Substitutions in a nanobody designed against a TIGR01244 family phosphatase

The target was a TIGR01244 family phosphatase from Hyphomicrobiales. The site addressed by the nanobody combined a glycine-rich loop, a hydrophobic patch and a pair of arginines.

Target sequence: MDLKPLDDRVSVSGQVAPGEIGEIARRGFTTLICNRPDGEAPGQPRFEEIAEQAREAGMEAVFLPVTGATLGPAAARQFADAIGRSDGPVLAYCRTGTRSTALWTLSRLMEGDPKDRLRESTARAGYDMSGLLDNA

Starting nanobody: ELQLVESGGGLVQAGGSLTVSCAASGDTISNYDMGWSRQAPGKERELVAEINPFGVIEYADTVKGRFTISRDNAKNTLYLQMNSLKPEDTAMYYCAAIPHGSPSGAYTHWGQGTQVTVSG

A model of the two together, with the target as the first chain:
């Protein structure tokens, strides 16, 4: 399990397995956001299975799926709203963490965060957001 | 109607680099999600890289760190820079596009492809 912090509240990862949920909760996460649509790959855990495990471990589970075609300002606002409603640290995931990181980056850009800091934070986490940041 | 034409394919030695291009006509690419897919003989088509109108990029695990997708809206062109090429990168490379926000998310516009061959 490889969780990548983006800031003090938000971390991202690739696909979460149902068996990893207990450890995620023990690390102090209170909200799990799934940015991956169901059915992207064979053997992919359904969101409902992940959500059931999250709730049993005392976390809130939020389904906010995006593809490249739906990832934009509206999805970023919903992502930010979900983070704002969380009582504590948030883990967001998709297939690789890239879409979740892009949602975070776009939401922070819309709030006026400096591009240089977003570039540093995402690069430190192992994600290249240059396409998004240079296009903004 | 958006039309896509790939170019820049060729023969390259393992460890080498190559850039393929996708020239678009009939519409501007600025509001399209775009990507590169590849298909090797006897294999299924594999999505390699995608970029949306807001500059959000996603790569297949097999190419991450080696390939770079970019778009130039002024030239109406999509690029794929391929570094550290391996024989398993040998494939027909296709440019693809869909208007952003489409409900299906499946690409609707495809080029005819450009062949990349990596010799070991």
């Amino acid at each position: 399990m490889d969780l990548k912090p983006l800031d003090d509240r938000v971390s991202v990862s690739g696909q979460v397995a149902p068996g990893e949920i207990g450890e995620i909760a023990r690390r102090g996460f209170t909200t799990l956001i799934c940015n991956r649509p169901d059915g992207e790959a064979p053997g992919q855990p359904r969101f409902e299975e992940i959500a059931e495990q999250a709730r049993e471990a005392g976390m809130e589970a939020v389904f906010l799926p995006v593809t490249g075609a739906t990832l934009g300002p509206a999805a970023a606002r919903q992502f930010a709203d979900a983070i704002g409603r969380s009582d504590g640290p948030v883990l967001a995931y998709c297939r690789t963490g890239t879409r979740s990181t892009a949602l975070w980056t776009l939401s922070r850009l819309m709030e006026g965060d400096p591009k240089d800091r977003l570039r540093e934070s995402t690069a430190r986490a192992g994600y290249d957001m240059s396409g998004l940041l240079d296009n903004a | 109607e958006l039309q896509l034409v790939e170019s820049g394919g060729g023969l390259v030695q393992a460890g080498g680099s190559l850039t393929v291009s996708c020239a678009a006509s009939g519409d501007t690419i600025s509001n399209y999600d775009m990507g590169w897919s590849r298909q090797a003989p006897g294999k299924e088509r594999e999505l390699v890289a995608e970029i949306n109108p807001f500059g959000v990029i996603e790569y297949a695990d097999t190419v991450k760190g080696r390939f770079t997708i970019s778009r130039d809206n002024a030239k109406n062109t999509l690029y794929l820079q391929m570094n550290s090429l391996k024989p398993e990168d040998t494939a027909m490379y296709y440019c693809a596009a869909i208007p952003h926000g489409s409900p299906s998310g499946a690409y609707t516009h495809w080029g005819q492809g450009t062949q990349v061959t990596v010799s070991g």

Every structure and binding outcome here was predicted, with no laboratory measurement behind it. Residues are numbered sequentially along each chain, not by an antibody scheme.

In the starting model, the binder's CDR2 supplied most of the interface, reaching the target's G68 to G72 loop, the patch formed by L71, A102 and L132, and the arginines R95 and R99. CDR1 and CDR3 met the same loop around A69. Each mutant was compared with the parent, meaning the best design at that point.

1. V56->N, in CDR2, made the modelled interaction much weaker. The valine had rested against target L71, A102 and L132, whereas the mutant could not be placed reliably. Asparagine is similar in size but polar, and its amide was probably a poor match for these hydrocarbon side chains.

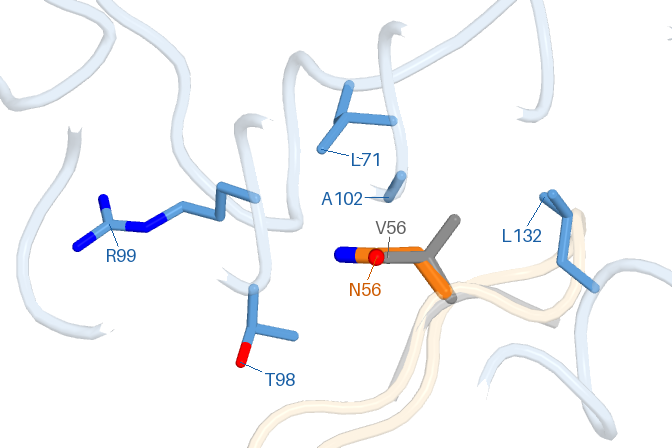
V56->N laid onto the parent's pose, with the old side chain in gray, the new one in orange and target L71, T98, R99, A102 and L132 in blue. Only one of the repeated predictions is pictured each time, with dashes for its possible hydrogen bonds; some don't hold up in repeat predictions, and the text doesn't count them.

2. I57->L, at the next CDR2 position, was predicted to diminish binding. Isoleucine had only grazed target T98 and G131, yet with leucine the binding mode became uncertain. Such faint contacts did not explain the loss.

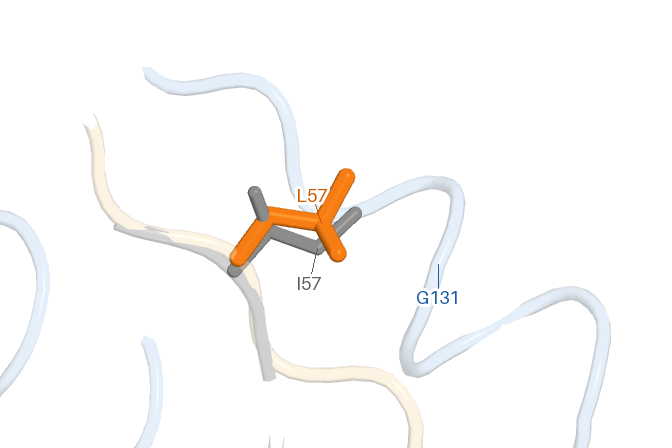
I57->L beside target G131.

3. With E58->Q in CDR2, predicted binding stayed about the same, and the parent was retained. Glutamate had formed salt bridges with target R95 and R99, while glutamine hydrogen-bonded to R99 and still lay against it. A neutral polar group with the same reach could apparently stand in for the charge.

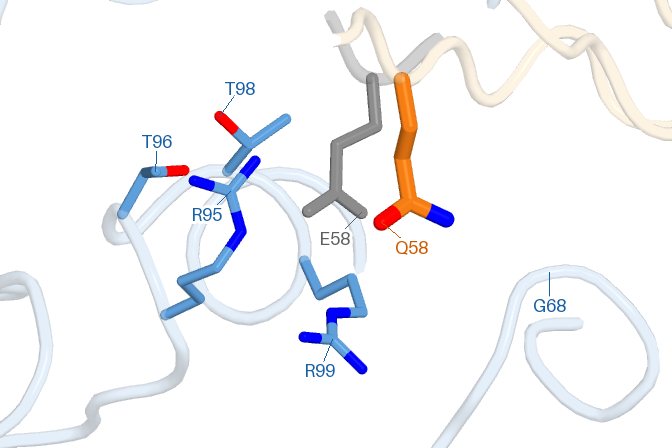
E58->Q with target G68, R95, T96, T98 and R99.

4. A large drop in predicted binding followed F54->K in CDR2. The phenyl ring had covered target G72 and P73, and no dependable complex emerged with lysine. Glycine and proline offer a good surface for a flat ring, which a flexible, charged chain presumably could not exploit.

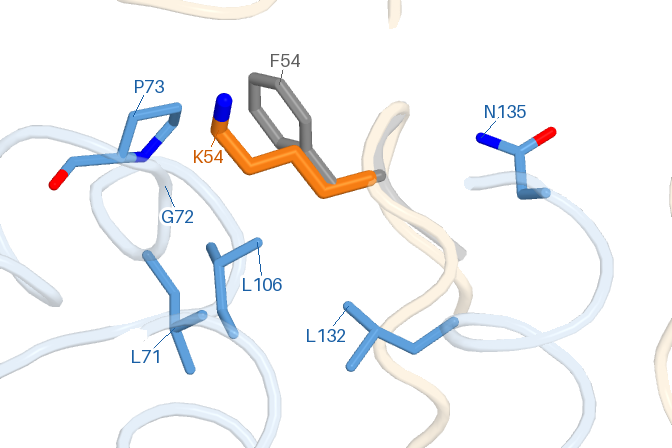
F54->K laid onto the parent's pose, near target L71, G72, P73 and L132.

5. Y59->L, also in CDR2, weakened the modelled interaction. The tyrosine had hydrogen-bonded to target R95 through its backbone, and the mutant's placement was uncertain. Leucine has the same backbone groups, so the ring may have mattered indirectly, by supporting this stretch of the nanobody.

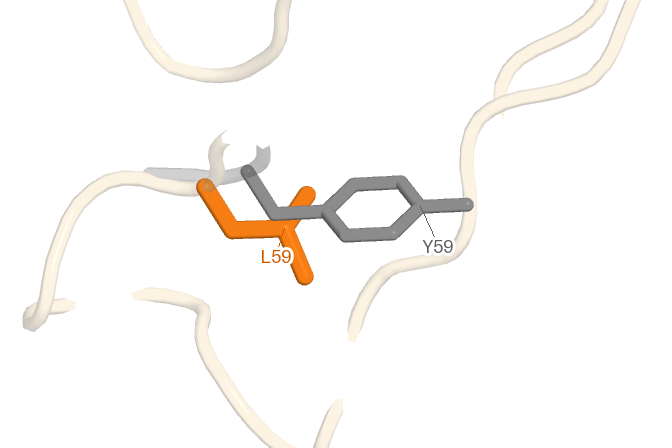
Y59->L, with no target residue close enough to be drawn.

6. I57->T was expected to diminish binding. Threonine preserved the branching near the backbone, but isoleucine's light contact with target T98 and G131 gave way to a poorly defined complex. Taken with the leucine mutant, this suggested that neither branching nor hydrophobicity alone was sufficient.

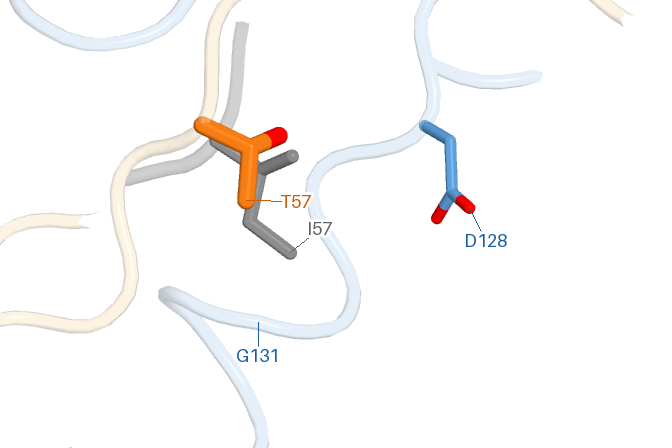
I57->T near target D128 and G131.

7. I57->M left the modelled interaction essentially unchanged and was not adopted. Methionine brushed target T98 and G131 as isoleucine had, and also D128 and S130. These marginal contacts did not reveal why it was tolerated when leucine and threonine were not.

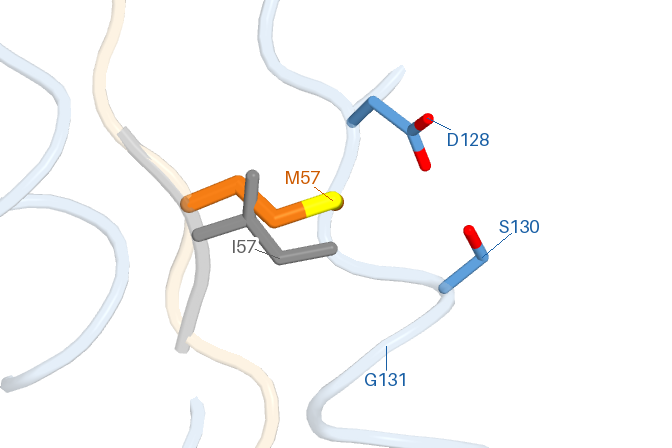
I57->M with target D128, S130 and G131.

8. V56->K was predicted to diminish binding sharply. In place of valine's fit against target L71, A102 and L132, there was no trustworthy bound arrangement. Burying a charge is costly, and together with the asparagine result this pointed to a need for a nonpolar side chain here.

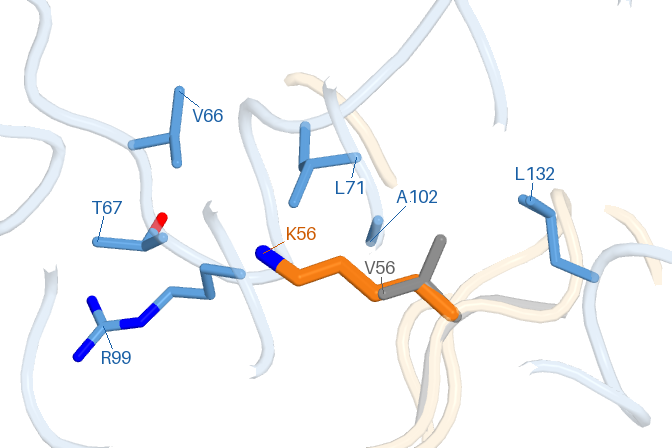
V56->K laid onto the parent's pose, among target residues including L71, R99, A102 and L132.

9. In CDR3, G101->M made the modelled interaction weaker. Glycine had shared a main-chain hydrogen bond with target A69, but the mutant lacked a well-defined position on the target. A side chain may have hindered that close approach or disfavored a backbone shape that glycine adopts easily.

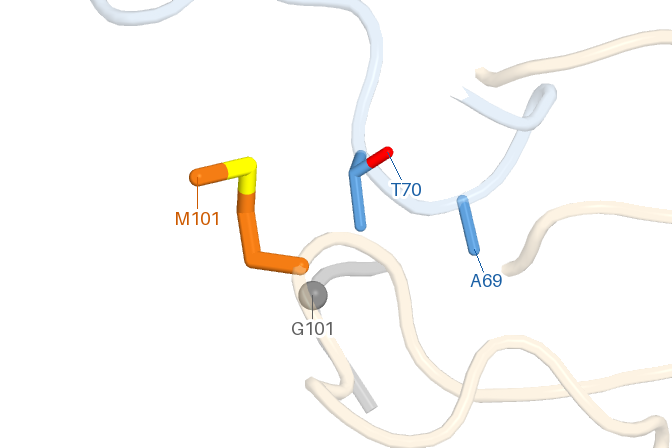
G101->M next to target A69 and T70.

10. Predicted binding fell with S102->W in CDR3. Serine had scarcely reached target A69, and the tryptophan mutant could not be positioned with confidence. The bulky ring might have disturbed the binder's loop, although the contacts left the cause open.

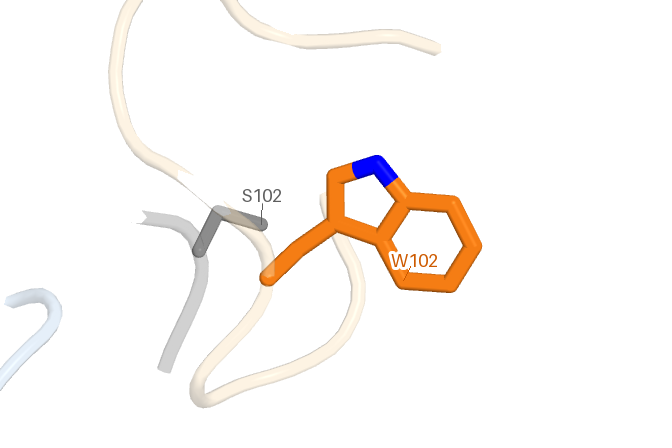
S102->W, with no target residue within drawing range.

11. Y59->D gave a weaker modelled interaction. The parent's backbone hydrogen bond to target R95 could no longer be assessed, because the complex was uncertain. An acid near an arginine can look attractive, but aspartate, like leucine, may have lacked the structural support that tyrosine gave.

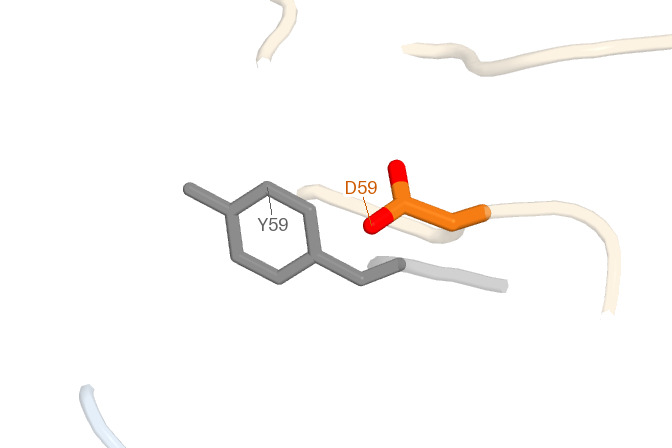
Y59->D, with no target residue near enough to show.

12. The modelled interaction became far weaker with G101->F. As with methionine, no reliable structure replaced the one in which glycine bonded to the backbone of target A69. The greater loss with a rigid ring was consistent with a position that had little room for a side chain.

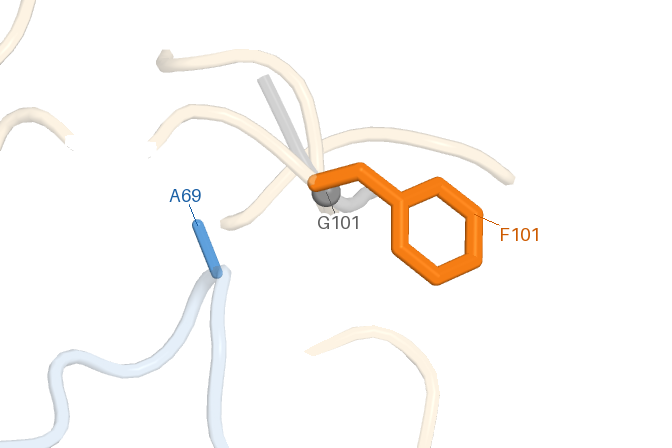
G101->F beside target A69.

13. G105->L, in CDR3, was predicted to boost binding greatly, and this mutant became the parent. Glycine had skimmed target A69, whereas leucine skimmed T67, and binder D33 gained packing against target G68. These modest changes did not fully account for so large a gain. Leucine is less flexible than glycine and may have steadied CDR3 in a useful shape.

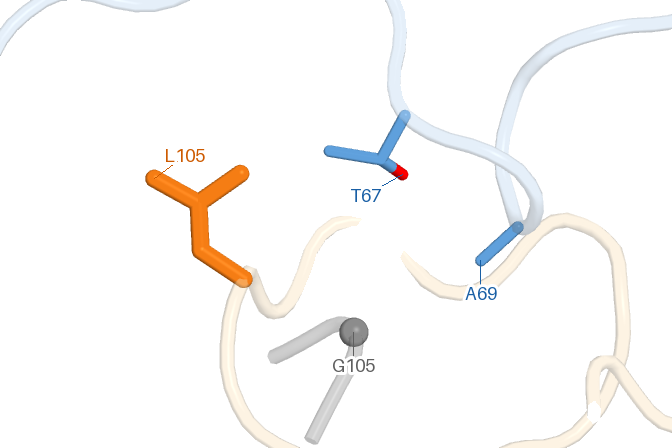
G105->L with target T67 and A69.

14. E58->D, made in the parent carrying L105, diminished predicted binding. The shorter acid kept the salt bridge to target R95 but lost R99, instead packing and hydrogen-bonding with T96 and T98. Elsewhere, hydrogen bonds appeared from binder D33 to target A69 and from the binder's F54 backbone to target L132 and N135. Those from binder N52 to target L71 and binder P53 to target N135 disappeared, as did the salt bridge between framework D61 and target R95. Since glutamine had been tolerated, reach toward R99 seemed to matter more than charge.

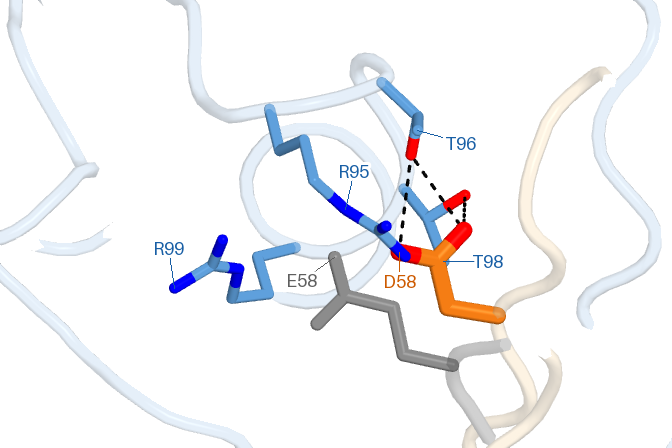
E58->D among target R95, T96, T98 and R99.

15. D33->N, in CDR1, made the modelled interaction much stronger and was carried forward with L105. Both side chains lay against target G68 and A69, so no new contact explained the gain. A plausible reason was that a neutral amide is easier than a carboxylate to take out of water and set beside an uncharged loop with exposed carbonyls.

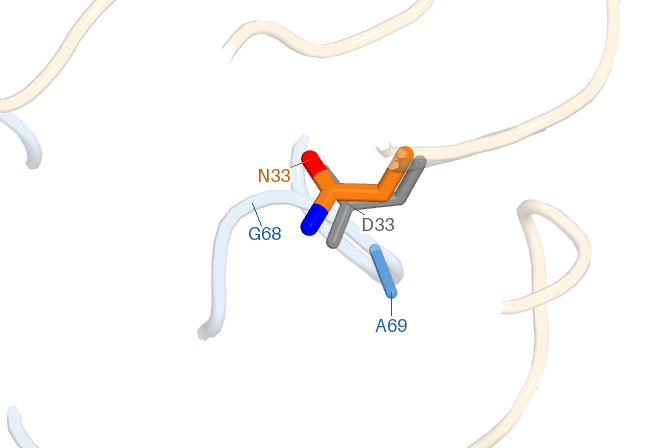
D33->N next to target G68 and A69.

16. H100->Y, in CDR3, was predicted to boost binding and joined N33 and L105 in the parent. Histidine had leaned on target A69 and T70 and hydrogen-bonded to the A69 backbone. Tyrosine extended the packing to L71 and bonded instead to the backbone of T70, L71 and G72. Its longer, hydroxyl-tipped side chain probably suited a loop whose main chain was so accessible.

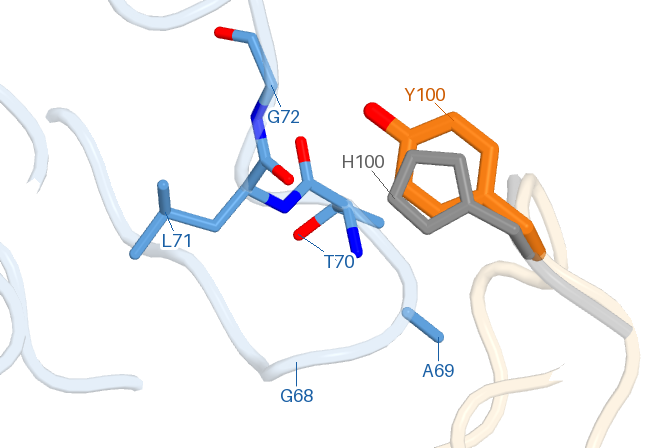
H100->Y along target G68, A69, T70, L71 and G72.

17. P53->L, in CDR2, weakened the modelled interaction and was set aside. Proline's backbone had hydrogen-bonded to target N135, while leucine made no lasting contact. Binder F54 gained packing against target L71, but binder Y100 lost its own packing there and its hydrogen bonds to L71 and G72. The rigid proline may have held CDR2 in a shape that also let CDR3 settle onto the target.

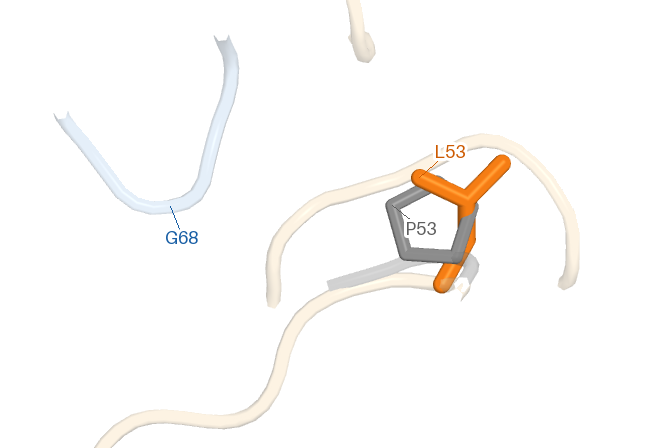
P53->L with target G68.

The best design combined G105->L, D33->N and H100->Y, and was predicted to bind far more strongly than the starting nanobody. In its confidently modelled complex, binder L105 rested against target P37, and the backbone of binder F54 hydrogen-bonded to target N135.

Final nanobody: ELQLVESGGGLVQAGGSLTVSCAASGDTISNYNMGWSRQAPGKERELVAEINPFGVIEYADTVKGRFTISRDNAKNTLYLQMNSLKPEDTAMYYCAAIPYGSPSLAYTHWGQGTQVTVSG

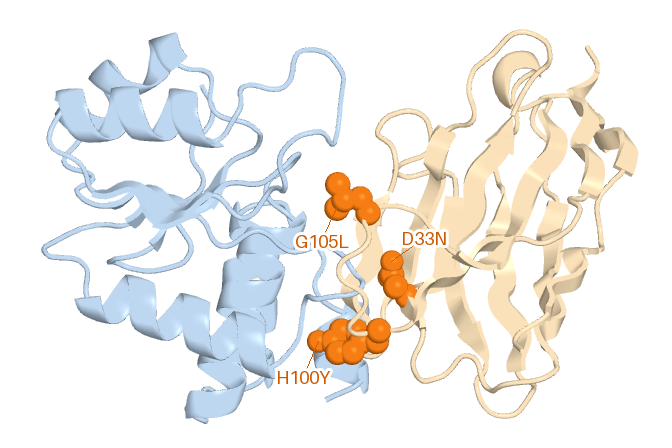
The whole final complex, with the target in pale blue, the binder in pale orange and the side chains that differ from the start as orange spheres.

Along the target's G68 to G72 loop, the predictions favored uncharged binder residues that packed closely or bonded to its backbone: asparagine at 33, tyrosine at 100 and glycine at 101, alongside N52, which was never varied. They also favored leucine over glycine at binder position 105. In CDR2 they favored an aromatic ring at 54 over target G72 and P73, a compact nonpolar residue at 56 in the hydrophobic patch, and the reach of glutamate or glutamine at 58 toward target R99. Binder P53 and Y59 were best retained, with isoleucine or methionine at 57. The changes to avoid in the binder, by these predictions, were charge at 54, polarity or charge at 56, a shortened acid at 58, and bulk at 101 or 102.